# Designing a minibinder against the tail terminator from Bacillales

The target is the tail terminator from Bacillales, with this sequence: MSGKEFIAYLTSLNFNVFPDANHLPDVDESQLPALFVFNTGGYSSDPDLPIQYPSFQVVVKGKSHKLNPLEMEKTEALAKKLINSLDQKTNYRIGGNTIYYSRAQQSNPIPIGLDIHDRPTFSTNFNFKLQPNVRGAI

The starting binder is: SKELFRRRFRTEDYDITIAIKEQNDPLRPEPNADIGVKVKDRKTGEKTAIVLVIPLADFLALL

Structure prediction before any mutation:
Amino acid sequence: MSGKEFIAYLTSLNFNVFPDANHLPDVDESQLPALFVFNTGGYSSDPDLPIQYPSFQVVVKGKSHKLNPLEMEKTEALAKKLINSLDQKTNYRIGGNTIYYSRAQQSNPIPIGLDIHDRPTFSTNFNFKLQPNVRGAI
Amino acid sequence: SKELFRRRFRTEDYDITIAIKEQNDPLRPEPNADIGVKVKDRKTGEKTAIVLVIPLADFLALL
Repeated sequence: MSGKEFIAYLTSLNFNVFPDANHLPDVDESQLPALFVFNTGGYSSDPDLPIQYPSFQVVVKGKSHKLNPLEMEKTEALAKKLINSLDQKTNYRIGGNTIYYSRAQQSNPIPIGLDIHDRPTFSTNFNFKLQPNVRGAI
Repeated sequence: SKELFRRRFRTEDYDITIAIKEQNDPLRPEPNADIGVKVKDRKTGEKTAIVLVIPLADFLALL
């Protein structure tokens, strides 16, 4: 499963996702809150069956808390909503991949702190068990 | 993982493998039955596979 496929899936769930994986650009505040997707590898593939275990980090960034002190809480709630959307989800598709299940590595988002613009930043991590390219492979 | 079943079939045109594995995934508290069917076209060398993943307890209840 590619970062592009995962971004497209998260966008289909009505999250505002930065379109390029593995980047944390200094975006304009009008583009926030937003999600930033990173490939983080995962576990080794099954040696026999076409089963893979990729992992991803999703960084969740909100608007500056200097202008509105509730932005920290709002950003954390968005990251928790993301966790709840993927944690223990089974038997679904992302692009050409069959997702047997997905799990969040954390029950709650990890606070990274504020960026150089005083923007709340949280980390989330997800693990997958999947068969890749089901329609292209069969 | 632990192999529960493996059977190979050879037809004129296809090599077919059915494999069933008990898998204790780090992502789940209960074991799964990973049921794979692998097919090779003997003429073209093309390989295909499907895998079904269900809880092991649900699989055993069908036997």

All structures here are computed, and each change in binding is a model's judgment of the interface, not a measurement.

## The binder's strands and loop

What happens with E3L and Q23N, which remove a charge from the binder's first strand and shorten an amide on its second? The starting design has no reliable placement on the target, so neither old residue has known contacts.

Predicted affinity decreases. This variant cannot be placed reliably either, leaving no contacts to explain the decline.

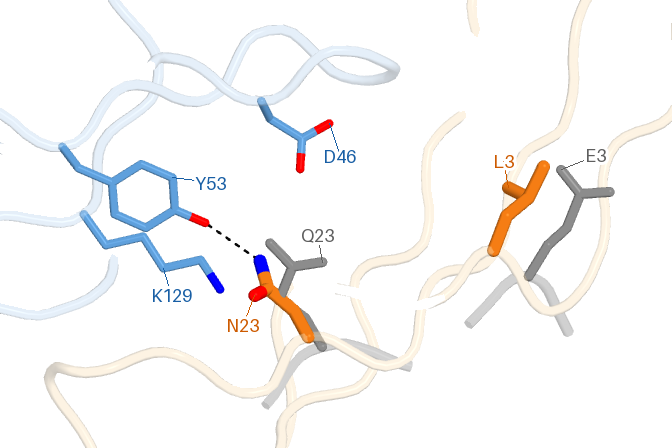
Q23N and E3L are shown with old side chains in gray, new ones in orange, and target Asp46, Tyr53 and Lys129 in blue. Throughout, dashed lines are the polar contacts of just the one model drawn; some don't hold up in repeat predictions, and the text doesn't count them.

What about L27V in the loop with I50Q on the fourth strand, shrinking one hydrophobic side chain and making another polar?

The pair is predicted to be about neutral, so the starting design remains the running best. Contacts do emerge: binder Val27 rests against target Tyr101, Asn127 and Phe128, while binder Gln50 grazes target Gln131. The substitutions may each do little, or they may offset one another.

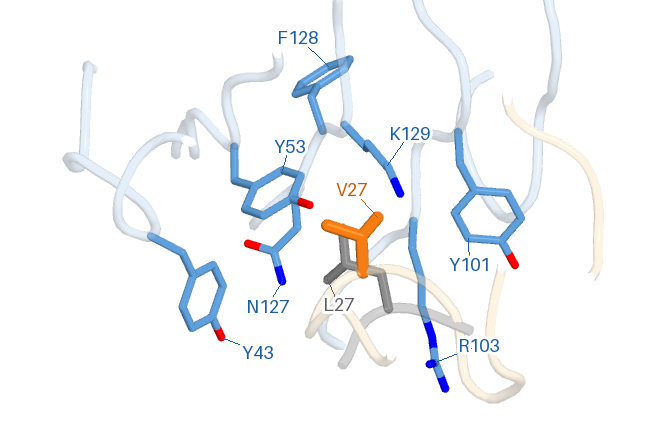
L27V is shown with target residues including Tyr101, Asn127 and Phe128.

How does the starting design respond to D25Y and D34Y, which turn aspartates in the loop and third strand into aromatic residues?

The change is expected to reduce affinity. Without a dependable pose, we cannot tell whether the lost charges or the added bulk matter more.

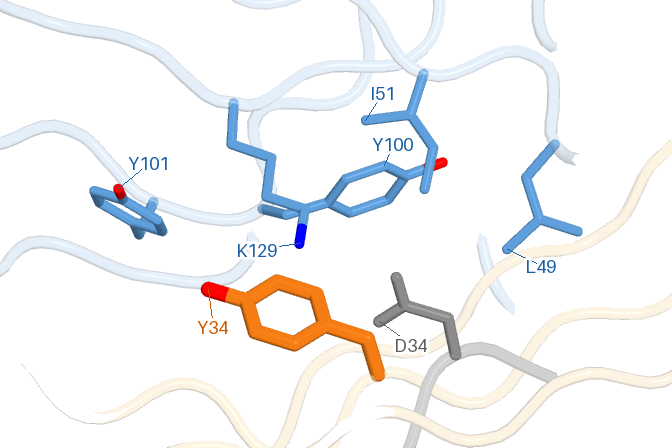
D34Y is shown with target Leu49, Ile51, Tyr100, Tyr101 and Lys129.

Suppose the starting design instead gives up one charge of each sign, through R28S in the loop and D34Q on the third strand. What follows?

These substitutions are predicted to be deleterious. Again the binder finds no convincing position, so the cause stays open.

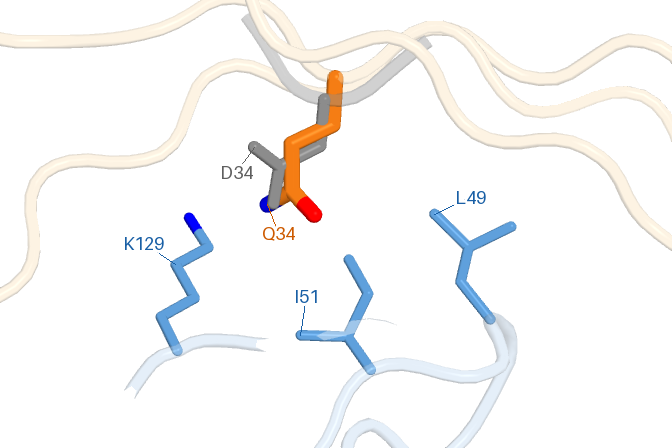
D34Q is shown with target Leu49, Ile51 and Lys129.

What if L27V returns on the starting design, now beside R28M, which replaces the loop's arginine with a flexible, uncharged side chain?

Predicted affinity increases greatly, and this variant becomes the running best. Binder Val27 nestles among target Tyr43, Tyr53, Arg103, Asn127, Phe128 and Lys129, and its backbone hydrogen bonds to that arginine. Binder Met28 lies against target Tyr101 and Lys129.

A compact valine plausibly suits this aromatic-rich patch, while methionine can cover a ring without bringing positive charge near the target's lysine. The earlier variant with L27V also carried I50Q, so the comparison does not isolate either loop substitution.

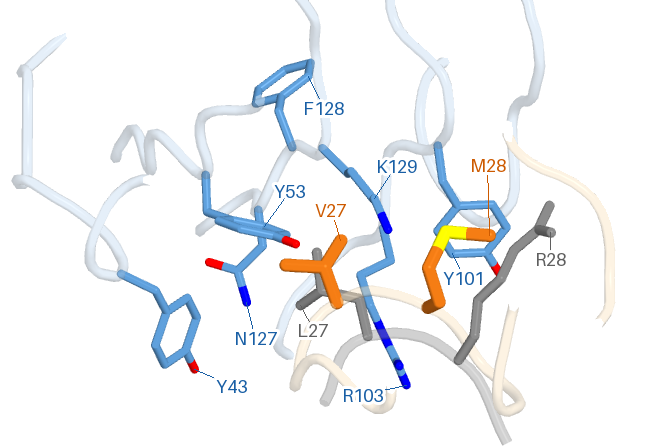
L27V and R28M are shown with target residues including Tyr53, Tyr101, Arg103 and Lys129.

## The fourth strand and the loop's aspartate

In the new running best, binder Ile50 touches target Ile138. Binder Val51 sits against target Pro50, Ile51 and Tyr100, with a backbone hydrogen bond to the tyrosine. What do I50Q and V51A do here?

Together they are expected to reduce affinity. Binder Gln50 only brushes target Pro50 and Gln131. Binder Ala51 keeps the backbone bond and adds one to target Gln131, as binder Ala49 loses its own, but it no longer packs against target Tyr100. Reduced hydrophobic contact is a likely cost.

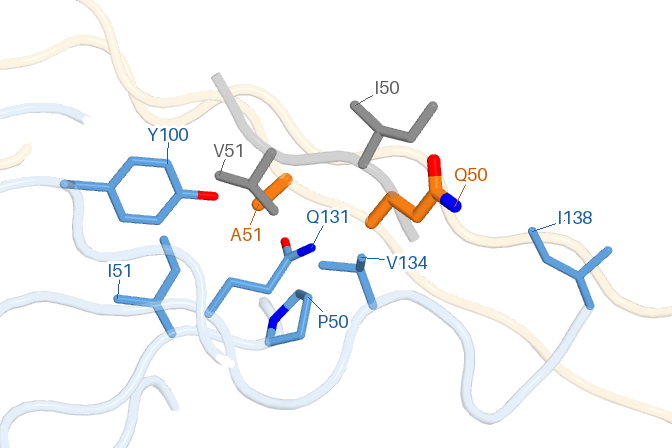
V51A and I50Q are shown with target residues including Pro50, Ile51, Tyr100 and Ile138.

Binder Asp25 touches and hydrogen bonds to target Tyr53 and forms a salt bridge with target Lys129. Binder Val53 contacts target Tyr100 and Lys129. How do D25K and V53L fare?

Predicted affinity decreases sharply. Binder Leu53 keeps the same partners, while binder Lys25 lies against target Tyr43 and Tyr53 without either polar interaction. Despite some new contacts nearby, binder Val27 loses its hold on target Tyr53 and Arg103. Reversing the charge beside a target lysine may unsettle the loop, though the leucine could contribute.

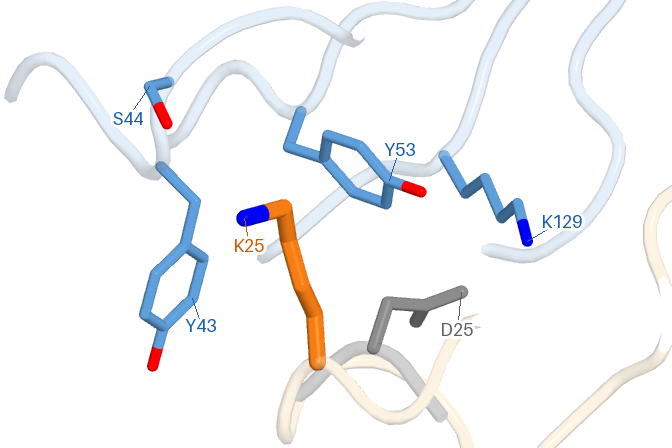
D25K is shown with target Tyr43, Ser44, Tyr53 and Lys129.

## The middle strands and their neighbors

On the second strand, binder Ala19 hardly reaches target Asp48 and Leu49. On the third, binder Asn32 just skims target Lys129. What comes of A19V with N32S?

The pair is predicted to be beneficial, and both substitutions join the running best. Binder Val19 now packs against target Leu49, and binder Ser32 hydrogen bonds to target Lys129. Binder Lys38 and Val51 also gain contacts with target Leu49 and Gln131, respectively. Valine's extra methyl groups probably close a gap, and serine may present its oxygen at a better distance, but their shares cannot be separated.

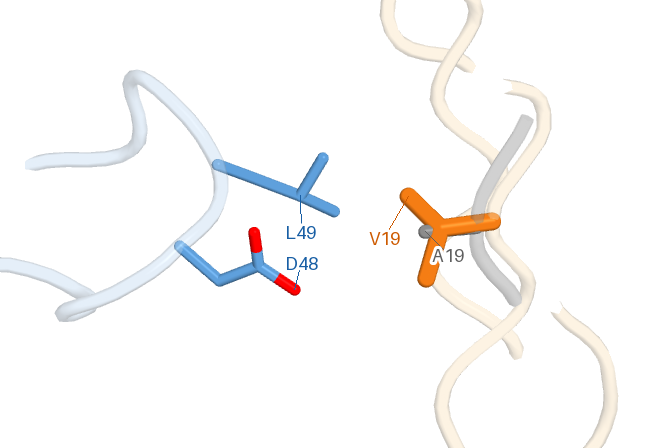
A19V is shown with target Asp48 and Leu49.

Binder Asp34 touches target Ile51 and pairs with target Lys129, but also sits near the like charge of target Asp46. Binder Gly36 makes only glancing contact with target Leu49. What should we expect from D34G and G36N?

They are predicted to be strongly deleterious, and the binder no longer has a reliable pose. Glycine cannot form the salt bridge and tends to weaken strands, while asparagine may need room that position 36 lacks.

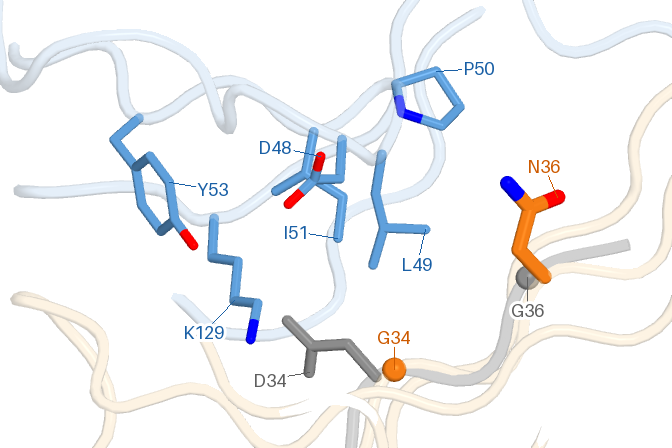
D34G and G36N are shown with target residues including Leu49, Ile51 and Lys129.

What if G36F and V53W put aromatic rings where binder Gly36 skims target Leu49 and binder Val53 meets target Tyr100 and Lys129?

A large decrease in affinity is predicted, and the placement again becomes uncertain. There are no contacts to read, but crowding is a reasonable guess, since both variants that add a side chain at position 36 lose the pose.

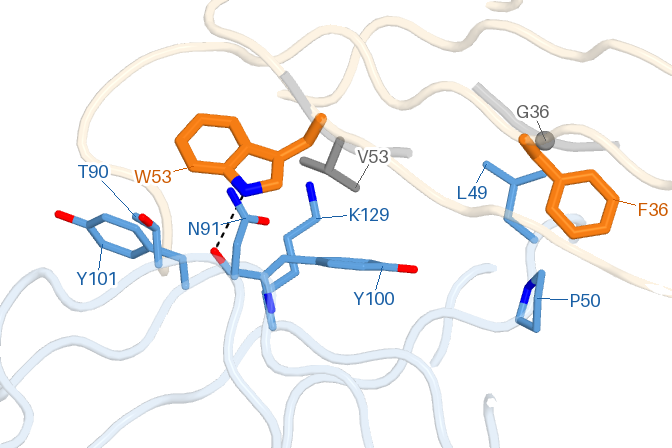
V53W and G36F are shown with target residues including Leu49, Tyr100 and Lys129.

## The loop and the charged contacts

Binder Asp25 bonds to target Tyr53 and Lys129, and binder Val27 occupies the patch around target Tyr43, Tyr53 and Phe128. How does the running best take D25S and V27N, two small, neutral, polar replacements?

They are expected to reduce affinity greatly. Binder Ser25 still hydrogen bonds to both partners but cannot make a salt bridge. Binder Asn27 touches only target Arg103 and Asn127, giving up the aromatic contacts and the backbone bond. Asparagine is close to valine in size, which suggests that this patch needs nonpolar character as well as fit.

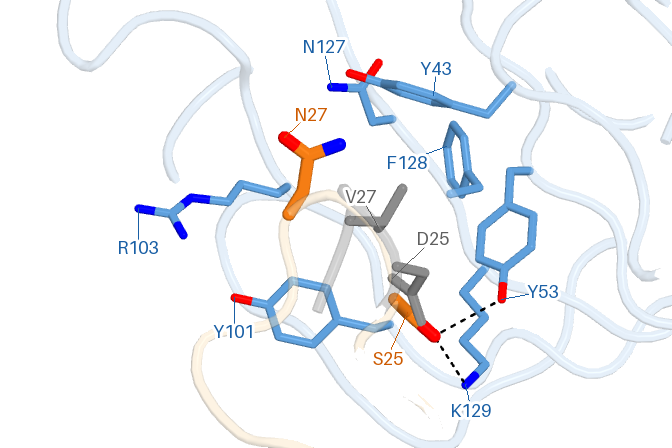
V27N and D25S are shown with target residues including Tyr53, Arg103, Asn127 and Lys129.

With binder Val19 against target Leu49 and binder Asp34 paired with target Lys129, what is the effect of V19A and D34Q?

Predicted affinity decreases steeply. Binder Ala19 makes no consistent contact. Binder Gln34 still touches target Ile51 but offers the lysine only a hydrogen bond, and binder Gln23 and Asp25 lose hydrogen bonds to target Asp46 and Tyr53, respectively. Lost packing and charge pairing seem to outweigh any relief of repulsion from target Asp46.

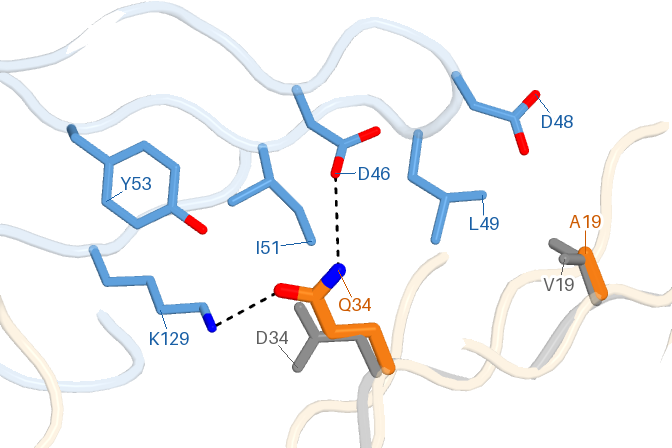
D34Q and V19A are shown with target residues including Asp46, Leu49, Ile51 and Lys129.

Binder Lys21 forms a salt bridge with target Asp46 and leans on target Leu49, while binder Met28 covers target Tyr101 and Lys129. Where do K21V and M28D lead?

This variant is predicted to be highly deleterious. Binder Val21 loses the salt bridge and scarcely reaches the leucine. Binder Asp28 touches only the tyrosine and, despite its charge, does not pair with target Lys129. Both positions may depend on long side chains to reach their partners.

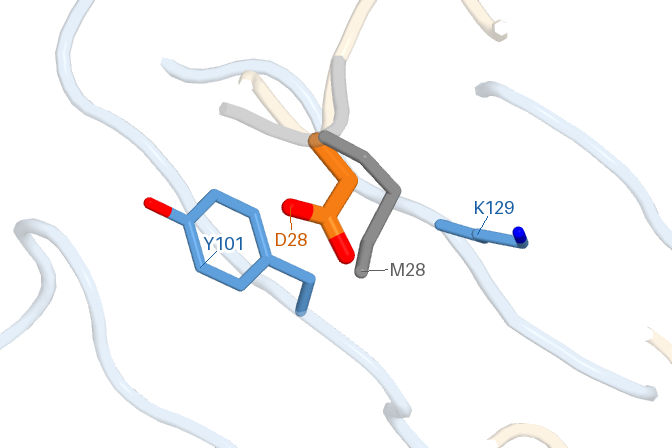
M28D is shown with target Tyr101 and Lys129.

## The sheet facing target Leu49, Ile51 and Tyr100

Binder Asp34 lies by target Ile51 and Lys129, and binder Val51 meets target Pro50, Ile51, Tyr100 and Gln131. What happens when D34L and V51Q exchange their polar and nonpolar characters?

Predicted affinity falls a long way. Binder Leu34 contacts target Leu49 and Ile51 but forfeits the salt bridge. Binder Gln51 hydrogen bonds to target Tyr100 and the backbone of target Pro50, yet loses valine's packing and backbone bond with the tyrosine. The loop also sheds hydrogen bonds, so the new contacts apparently cannot replace the old ones.

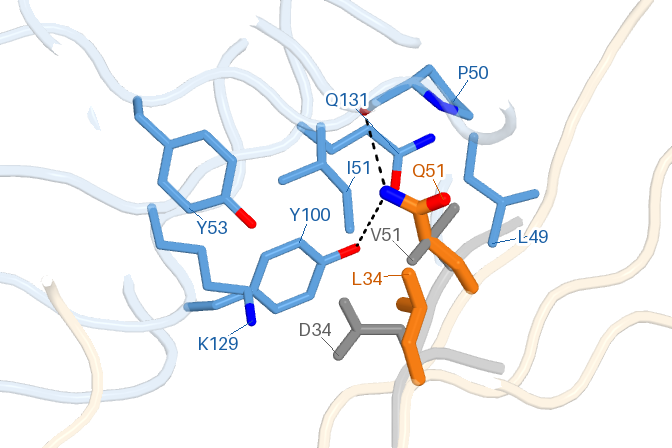
V51Q and D34L are shown with target residues including Pro50, Ile51, Tyr100 and Lys129.

And K21R with V53S, where binder Lys21 engages target Asp46 and Leu49, and binder Val53 rests on target Tyr100 and Lys129?

The combination is expected to reduce affinity. Binder Arg21 preserves lysine's contacts, and binder Ser53 touches the tyrosine and hydrogen bonds to target Lys129. However, binder Val19 leaves target Leu49, and binder Gln23 and Asp25 lose hydrogen bonds. Substitutions that look acceptable locally may shift the fit elsewhere.

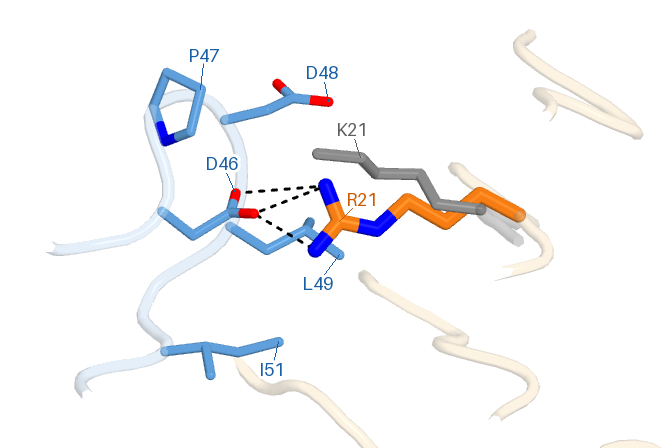
K21R is shown with target residues including Asp46, Asp48 and Leu49.

What do S32Y and V53M do, enlarging both the binder serine that bonds to target Lys129 and the binder valine beside target Tyr100 and Lys129?

Predicted affinity decreases markedly. Binder Tyr32 finds no stable partner. Binder Met53 additionally reaches target Ile51, but binder Val51 loses its packing with target Ile51 and Tyr100. The longer side chain may displace its neighbor, compounding the loss of serine's hydrogen bond.

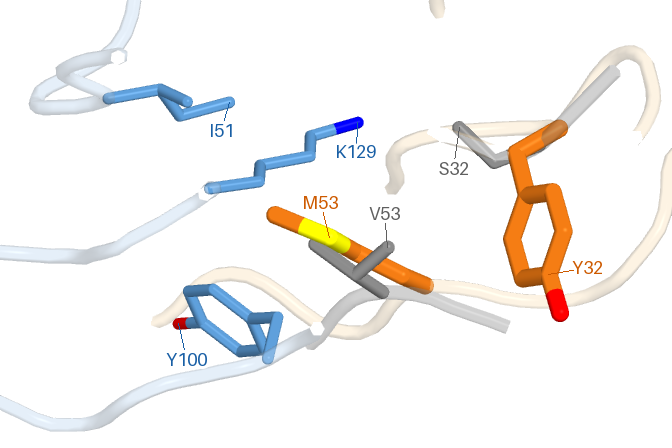
V53M and S32Y are shown with target Ile51, Tyr100 and Lys129.

## The whole interface

The best design overall carries A19V, L27V, R28M and N32S: SKELFRRRFRTEDYDITIVIKEQNDPVMPEPSADIGVKVKDRKTGEKTAIVLVIPLADFLALL

Its interface is modelled with confidence, and its predicted affinity is far above that of the start.

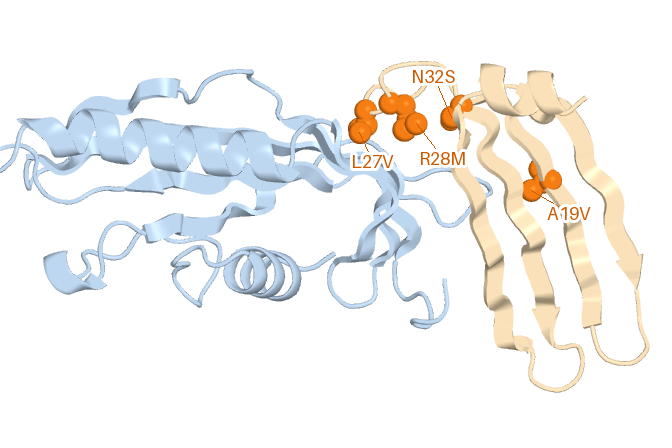
The final complex shows the target in pale blue and the binder in pale orange, with side chains that differ from the start as orange spheres.

What, then, does this target want? Because the substitutions come in pairs, preferences at single positions remain inferences. The predictions favor a binder loop with compact, nonpolar Val27 in the target's aromatic patch and long, uncharged Met28 over target Tyr101. Along the sheet they favor modest hydrophobic residues: binder Val19 against target Leu49, and binder Val51 and Val53 against target Tyr100.

Around that packing, they favor binder Asp25, Asp34 and Ser32 surrounding target Lys129, with binder Lys21 facing target Asp46. Binder Arg6 and Lys38 pair with target Asp48, though no variant tests them. The predictions disfavor variants that remove either of those binder aspartates, make binder positions 27 or 51 polar, or add bulk at binder positions 32, 36 or 53.